# Minibinder substitutions against a Treponema lecithinolyticum Hpt domain

A lone tryptophan marks the binding site on this Hpt domain-containing protein from Treponema lecithinolyticum. It belongs to a nonpolar helical surface of leucine, cysteine, alanine and glycine, bordered by charged residues.

Target sequence: MEENISIEFSQALAGLDGDKDLYKTLLDCWFEEKQFDKTVLEKLIAKDGKISAASYVHRMKGAAGALGAQALFKAAQELENILKEKTQGDIAKACEQMDMLYRKTNAALNAIRTNL

Starting binder, 94 residues: MSIEEEVKEFLDKNLDSDPETFQKNLEKFVKERSPEELRSYFKEMIKILKGVDKKNLKRILFLVISAAVNTDNDEIDEVFSEFKKDLSEAIKKK

Folding the sequences together gives this model.
Amino acid sequence: MEENISIEFSQALAGLDGDKDLYKTLLDCWFEEKQFDKTVLEKLIAKDGKISAASYVHRMKGAAGALGAQALFKAAQELENILKEKTQGDIAKACEQMDMLYRKTNAALNAIRTNL
Amino acid sequence: MSIEEEVKEFLDKNLDSDPETFQKNLEKFVKERSPEELRSYFKEMIKILKGVDKKNLKRILFLVISAAVNTDNDEIDEVFSEFKKDLSEAIKKK
């Protein structure tokens, strides 16, 4: 994907009642551990099944939304729906999309973090 | 069972669990209760959570905010907002 990832920072901040310190706290928590690892997801699918993999994706989806990472939020929601068999889709392609958006989102979030 | 006992049971089970388990159980807890019940439960949770160290309290706040987004329920938005505010204030006092 050639597009830069845009973070909906103003909307995310509004959802936190304008609390920049709280947003920074969420960013710090987000970066304390890897929120998505394609290899972990693939192992969950193979060993524990698609519902367990959906729970893994679900875990980070809400946090991405709260931070204003809408592209990642939407990709996580789509992958979760595919894994739950609520929509049809190519799991491998959705995982690659998720992995790529995760990396780009982290770059954008890190740029925001350094400027807070 | 009293509100205090239910809240203690929830927190005893979940405070030391992995983040995925905590978040899913919180989302289920929220889904099963009315807004007024949740307000009472969250106020009681704060009393216990004030005793948690700053680092873990920040992690709990992160999971609560994630759960609020995933729940996507306008009827409890204010209750979640109050809970997030109480947690944030508890963090700032440490």

At the start, binder helix 4 lies across this surface, with its Phe62 against target Trp30. Helix 2 meets target Tyr56, His58 and Arg59, and helix 5 reaches the acidic edge around target Asp19.

All structures and binding changes here are computed predictions, not measurements. Every substitution is in the binder, and each variant is built from, and compared with, the best design so far.

1. Phe62 to Leu is predicted to impair binding greatly. The helix 4 ring touches target Leu26, Cys29, Trp30 and Ala63, whereas leucine reaches only Cys29 and Ala63. The smaller side chain probably leaves this nonpolar patch underfilled. The starting design stays.

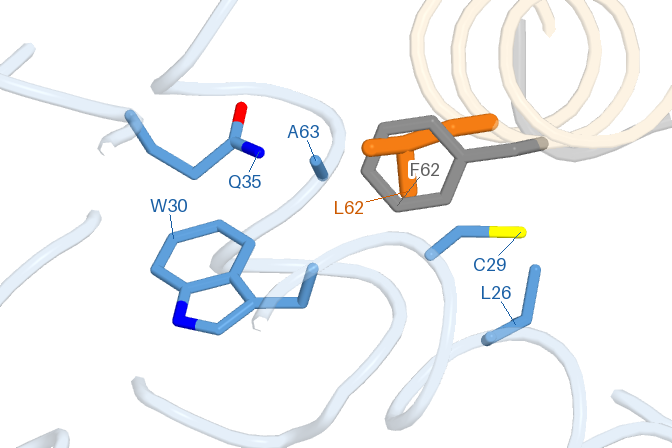
Phe62 to Leu, with the old side chain gray, the new one orange, and target Leu26, Cys29, Trp30 and Ala63 blue. Dashes in these pictures mark polar contacts in a single prediction; the text follows the consensus of the predictions, so the two can differ.

2. Phe62 to Leu, Ile65 to Ala, Ser88 to Asn and Lys92 to Arg together are predicted to improve binding. Leu62 gives up the same contacts as before, and Ala65 keeps target Leu26 but loses Leu22. On helix 5, where serine only grazes target Asp19, Asn88 rests against target Leu22 and Thr25 and hydrogen-bonds to the latter. Position 92 moves its salt bridge from target Asp19 to Asp21. These gains may outweigh the lost packing, though no single substitution can be credited. All four are carried forward.

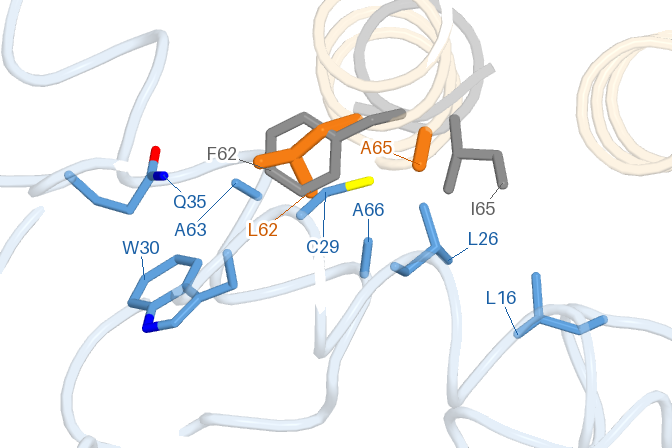
Phe62 to Leu and Ile65 to Ala beside target Leu26, Cys29, Trp30 and Ala63.

3. Ser81 to Gln is predicted to improve binding. This helix 5 position trades a hydrogen bond to target Asp17 for one to the backbone of target Leu16, and now lies against both residues. Glutamine's longer reach seems to more than repay a lost salt bridge between binder Lys85 and target Asp17. Gln81 is kept.

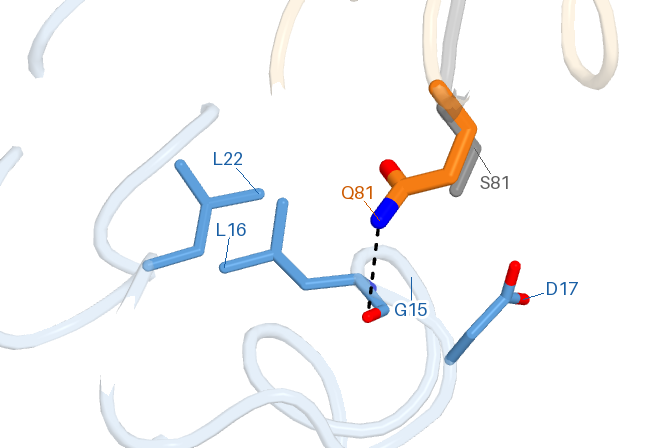
Ser81 to Gln near target Gly15, Leu16 and Asp17.

4. Ser34 to Thr leaves predicted binding essentially unchanged. Neither side chain makes a lasting target contact from this binder loop, and serine stays.

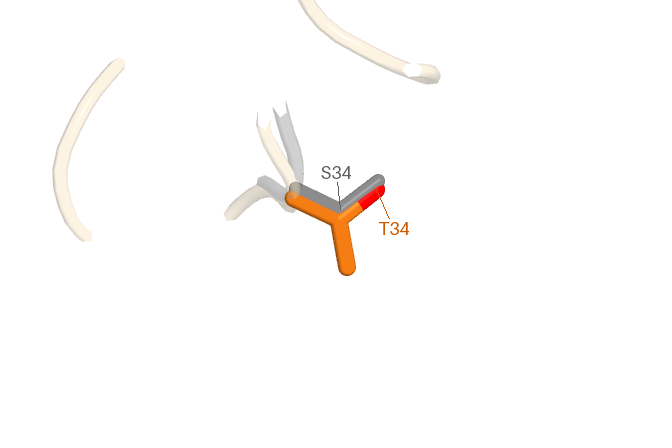
Ser34 to Thr, with no target residue close enough to draw.

5. Pro19 to Phe, Glu20 to Ala, Glu27 to Arg and Lys58 to Arg are predicted to impair binding severely. On helix 2, Phe19 still touches target Arg59, but Ala20 loses the salt bridge to it, and Arg27 loses the hydrogen bond to target His58. On helix 4, Arg58 adds a salt bridge to target Asp28. Removing two acids that face histidine and arginine plausibly outweighs that gain, and the set is dropped.

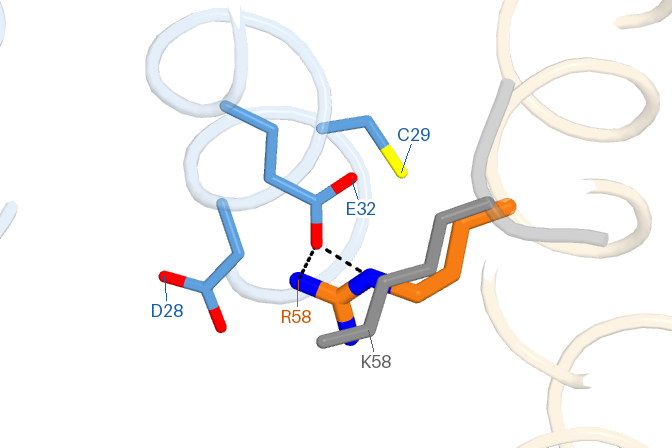
Lys58 to Arg with target Asp28, Cys29 and Glu32.

6. Lys13 to Ile is predicted to make little difference and is not kept. This helix 1 position has no stable contact with the target, whether charged or nonpolar.

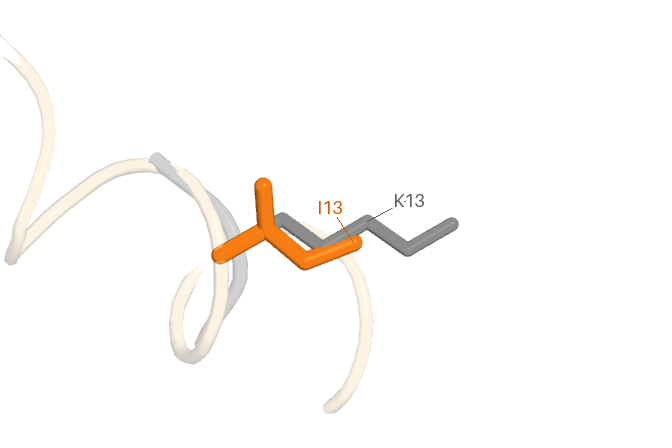
Lys13 to Ile, with no target residue in drawing range.

7. Arg92 to Trp is predicted to impair binding sharply. Arginine pairs with target Asp21, while tryptophan only brushes target Thr25, and a few contacts on binder helices 2 and 4 also disappear. A bulky, uncharged ring appears poorly suited to this acidic edge, so arginine stays.

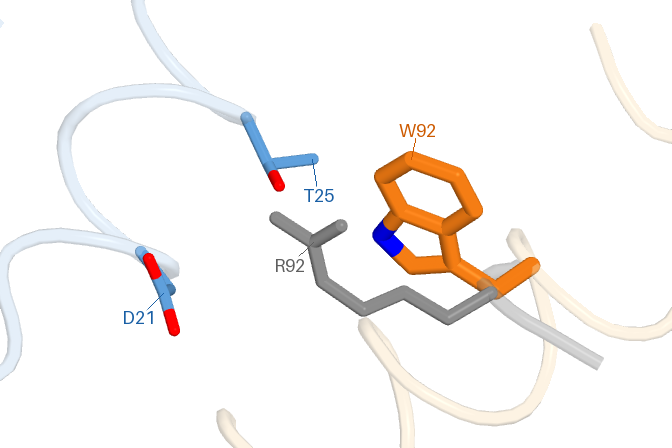
Arg92 to Trp next to target Asp21 and Thr25.

8. With Leu62 to Phe, Asn70 to Gly, Gln81 to Lys and Asn88 to Gly, predicted binding holds about level. Phe62 regains target Leu26 and Trp30 and adds Gln35, while Lys81 bonds to the backbone of target Ala14 instead of Leu16. The glycines give up hydrogen bonds to target His58, Asp21 and Thr25. Fuller packing and lost polar contacts may cancel, and none of the four is kept.

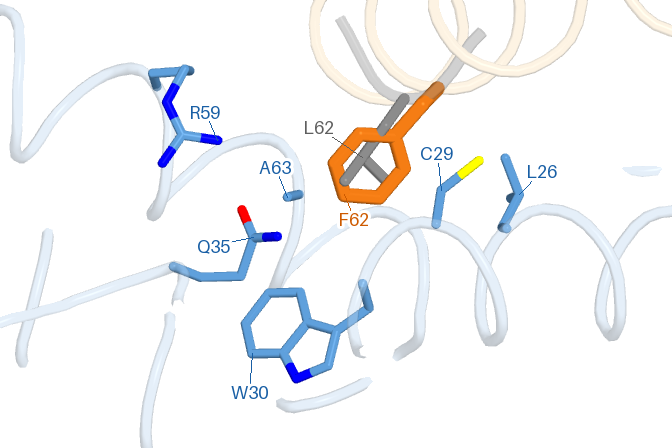
Leu62 to Phe among target Leu26, Cys29, Trp30, Gln35 and Ala63.

9. Arg59 to His has no clear effect on predicted binding and is not adopted. The binder's helix 4 arginine forms a salt bridge with target Glu33, which histidine scarcely reaches. That pair apparently contributes little, as is common for charges exposed to water.

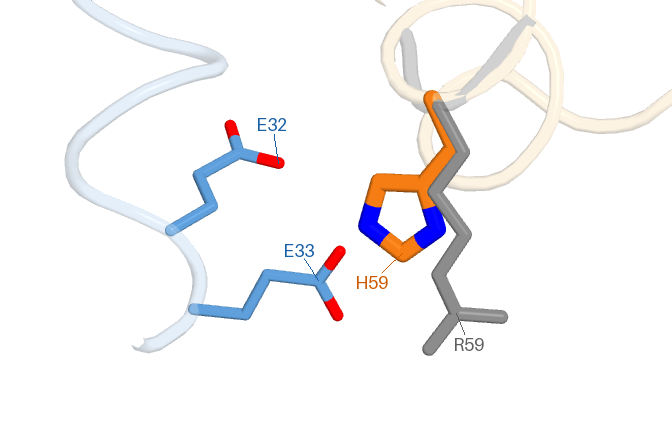
Binder Arg59 to His opposite target Glu32 and Glu33.

10. Combining Leu62 to Ile, Leu63 to Val, Gln81 to Asp and Lys84 to Met is predicted to impair binding greatly. Ile62 adds target Trp30, Met84 adds target Leu16, and binder position 63 stays off the interface. Asp81, however, loses the backbone hydrogen bond and brings a negative charge toward target Asp17. That may contribute, as may placing two beta-branched residues in helix 4, but the effects cannot be separated here. The variant is discarded.

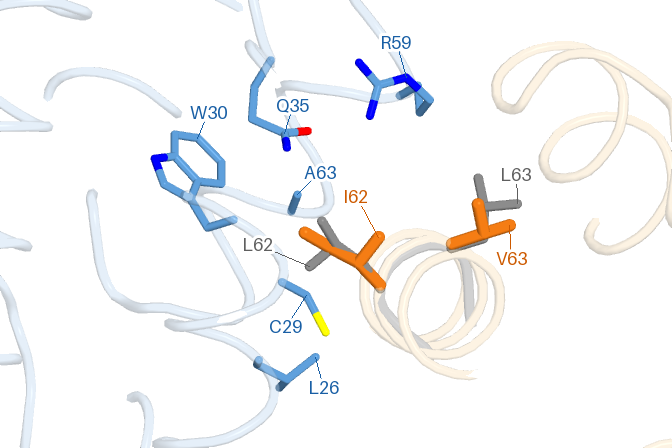
Leu62 to Ile and Leu63 to Val near target Cys29, Trp30 and Ala63.

11. Leu62 to Phe, Ala65 to Ile, Lys85 to Arg and Arg92 to Ile are predicted to impair binding by a wide margin. Phe62 again reaches target Leu26 and Trp30, Ile65 keeps target Leu26, and Arg85 pairs with target Asp17. Ile92 loses the bridge to target Asp21, and binder Glu20 loses its bridge to target Arg59. Restoring the large helix 4 side chains evidently does not rescue this combination, which is dropped.

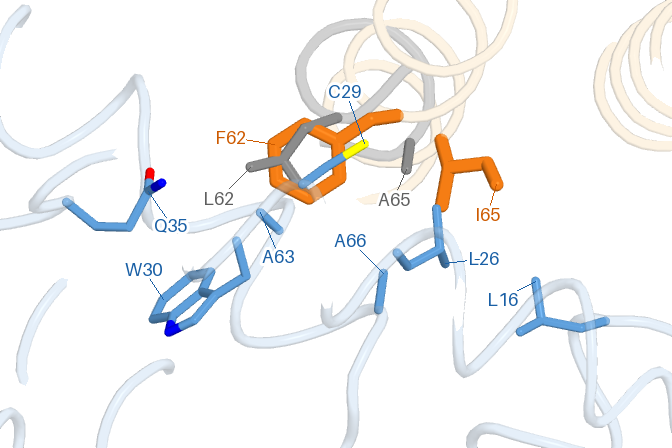
Leu62 to Phe and Ala65 to Ile with target Leu26, Cys29, Trp30 and Ala63.

12. The variant with Lys24 to Ile, Leu63 to Ile, Asn70 to Ala and Asn88 to Gly is predicted to impair binding. Ile24 gains a contact with target Ser55, and Ile63 makes none. Replacing both asparagines removes their hydrogen bonds to target His58, Asp21 and Thr25, as in variant 8, but here there is no Phe62 that might compensate. Nothing is carried forward.

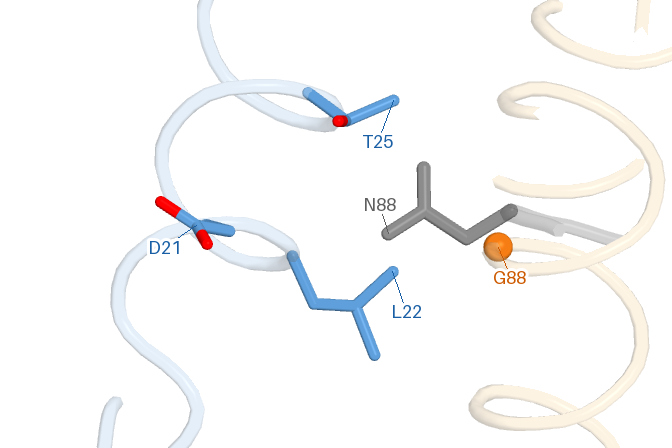
Asn88 to Gly beside target Asp21, Leu22 and Thr25.

13. Glu20 to Gly, Glu27 to Leu, Asn88 to Leu and Arg92 to Met are predicted to impair binding severely. The original side chains make polar bonds to target Arg59, His58, Thr25 and Asp21. The variant cannot be placed reliably on the target, so its contacts are unknown. Stripping polar partners from both flanking helices is a plausible cause, and the set is rejected.

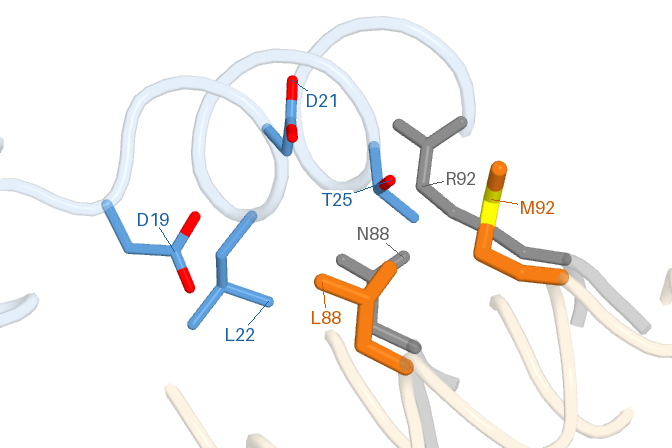
Asn88 to Leu and Arg92 to Met with target Asp19, Asp21, Leu22 and Thr25.

14. On its own, Gln81 to Asp is predicted to impair binding. Aspartate loses the bond to the target Leu16 backbone and only skims Gly15, although binder Lys85 regains its bridge to target Asp17. A short acid probably lacks the reach and has an unfavorable charge for this edge. Glutamine remains.

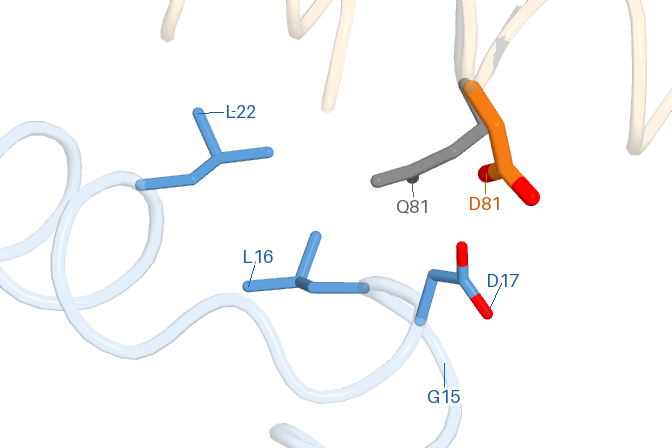
Gln81 to Asp near target Gly15, Leu16 and Asp17.

15. Together, Glu20 to Asp, Lys58 to Tyr, Leu61 to Val and Arg92 to Tyr are predicted to impair binding greatly. The tyrosines replace the charged partners of target Glu32 and Asp21. The other two substitutions shorten the acid that meets target Arg59 and the side chain that covers target Leu22, Thr25 and Leu26. No dependable bound arrangement emerges, so the loss cannot be traced to particular contacts. None is kept.

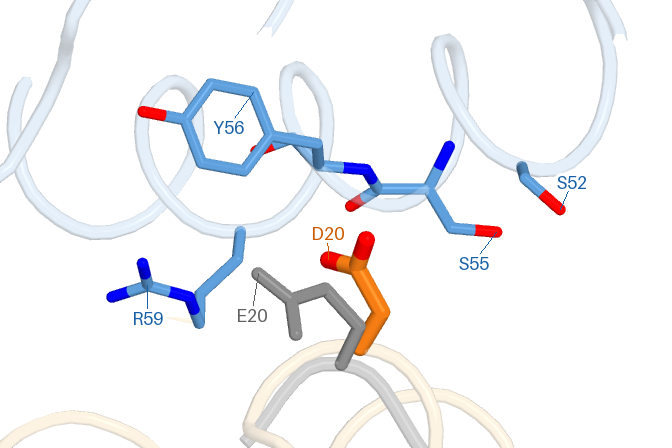
Glu20 to Asp, with the variant overlaid on the earlier design's pose, near target Ser55, Tyr56 and Arg59.

16. After Asn88 to Ser, predicted binding is about the same. Serine keeps the hydrogen bond to target Thr25 but not the one to Asp21, and binder Arg92 also loses its bridge to that aspartate. A small polar partner for target Thr25 may be enough, and the lost bridge alone probably does not explain variant 7. Asparagine stays.

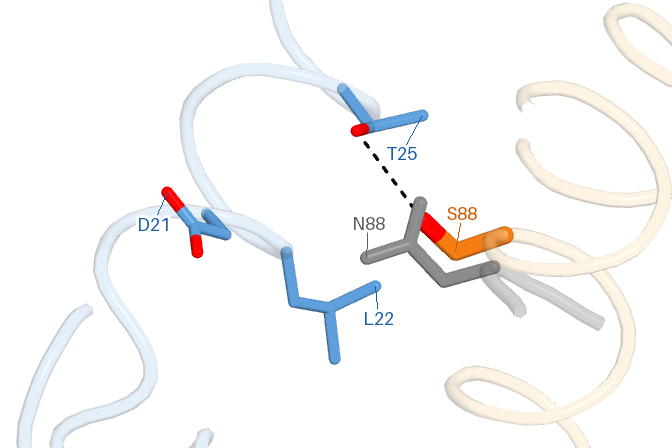
Asn88 to Ser facing target Asp21, Leu22 and Thr25.

17. Asn88 to Met is predicted to impair binding sharply. Methionine lies against target Asp21, Leu22 and Thr25 without asparagine's hydrogen bonds. Binder Arg92 pairs with target Asp19, and binder Lys58 loses its bridge to target Glu32. A long nonpolar chain may cover polar groups without satisfying them and shift the wider interface. It is not adopted.

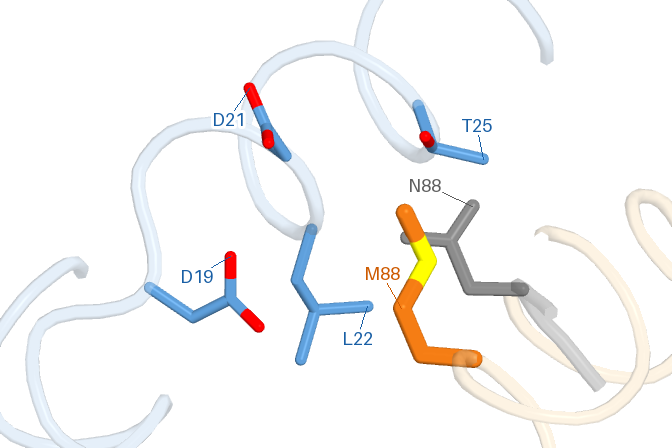
Asn88 to Met among target Asp19, Asp21, Leu22 and Thr25.

18. Leu62 to Thr is predicted to impair binding heavily. Leucine sits against target Cys29 and Ala63, which threonine hardly reaches, and binder Glu20 loses its hold on target Tyr56 and Arg59. A short, partly polar side chain seems a poor match for this nonpolar patch, and leucine is retained.

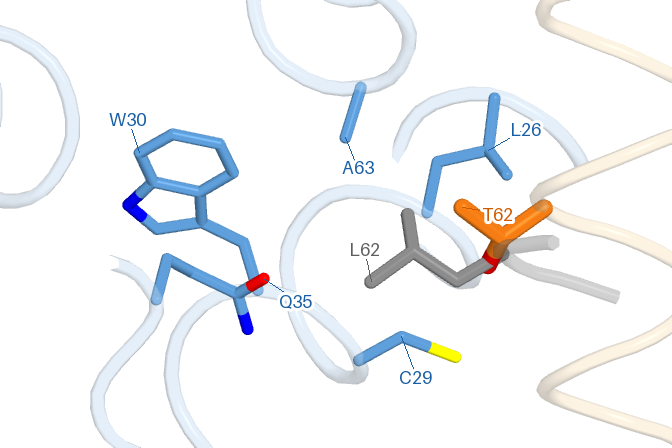
Leu62 to Thr beside target Leu26, Cys29, Trp30 and Ala63.

19. Gln81 to Lys is predicted to leave binding much as it is. Lysine exchanges the hydrogen bond to the target Leu16 backbone for a salt bridge with target Asp17, while binder Glu78 comes close to that same acid. The trade looks roughly even, and glutamine stays.

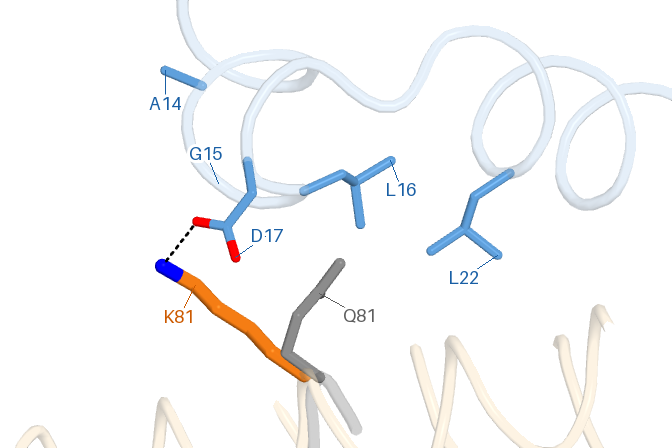
Gln81 to Lys with target Gly15, Leu16 and Asp17.

The best design overall is variant 3, which carries Phe62 to Leu, Ile65 to Ala, Ser81 to Gln, Ser88 to Asn and Lys92 to Arg. It is predicted to bind far better than the start, with a confidently modelled interface.

Final sequence: MSIEEEVKEFLDKNLDSDPETFQKNLEKFVKERSPEELRSYFKEMIKILKGVDKKNLKRILLLVASAAVNTDNDEIDEVFQEFKKDLNEAIRKK

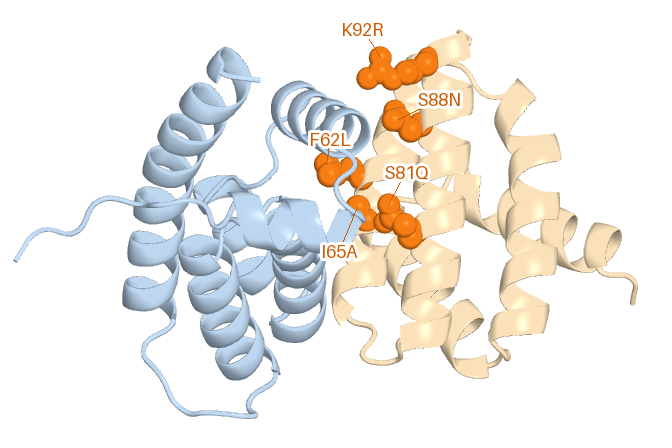
The final complex, with the target pale blue, the binder pale orange and side chains that differ from the start as orange spheres.

Against this target, the predictions favor a nonpolar center held between polar flanks. On binder helix 4, Leu61, Leu62, Ala65 and Val69 cover the surface around target Leu22, Leu26, Cys29, Ala63 and Ala66, while binder Ser66 bonds to the target backbone. Binder position 62 calls for a large hydrophobic side chain. In single substitutions, phenylalanine fares far better than leucine, and leucine far better than threonine, although phenylalanine alone is untested in the final design.

On binder helix 5, the predictions favor a long polar residue at 81 (glutamine or lysine), a compact hydrogen-bonding residue at 88 (asparagine or serine), and arginine at 92. On the other flank, they support keeping binder Glu20 opposite target Arg59, and binder Glu27 and Asn70 opposite target His58, though that evidence comes only from combined substitutions.

The predictions disfavor threonine at binder position 62, aspartate at 81, methionine at 88, tryptophan at 92, and removing several polar partners at once without a compensating gain. Substitutions away from the interface, at binder positions 13 and 34, bring no predicted benefit.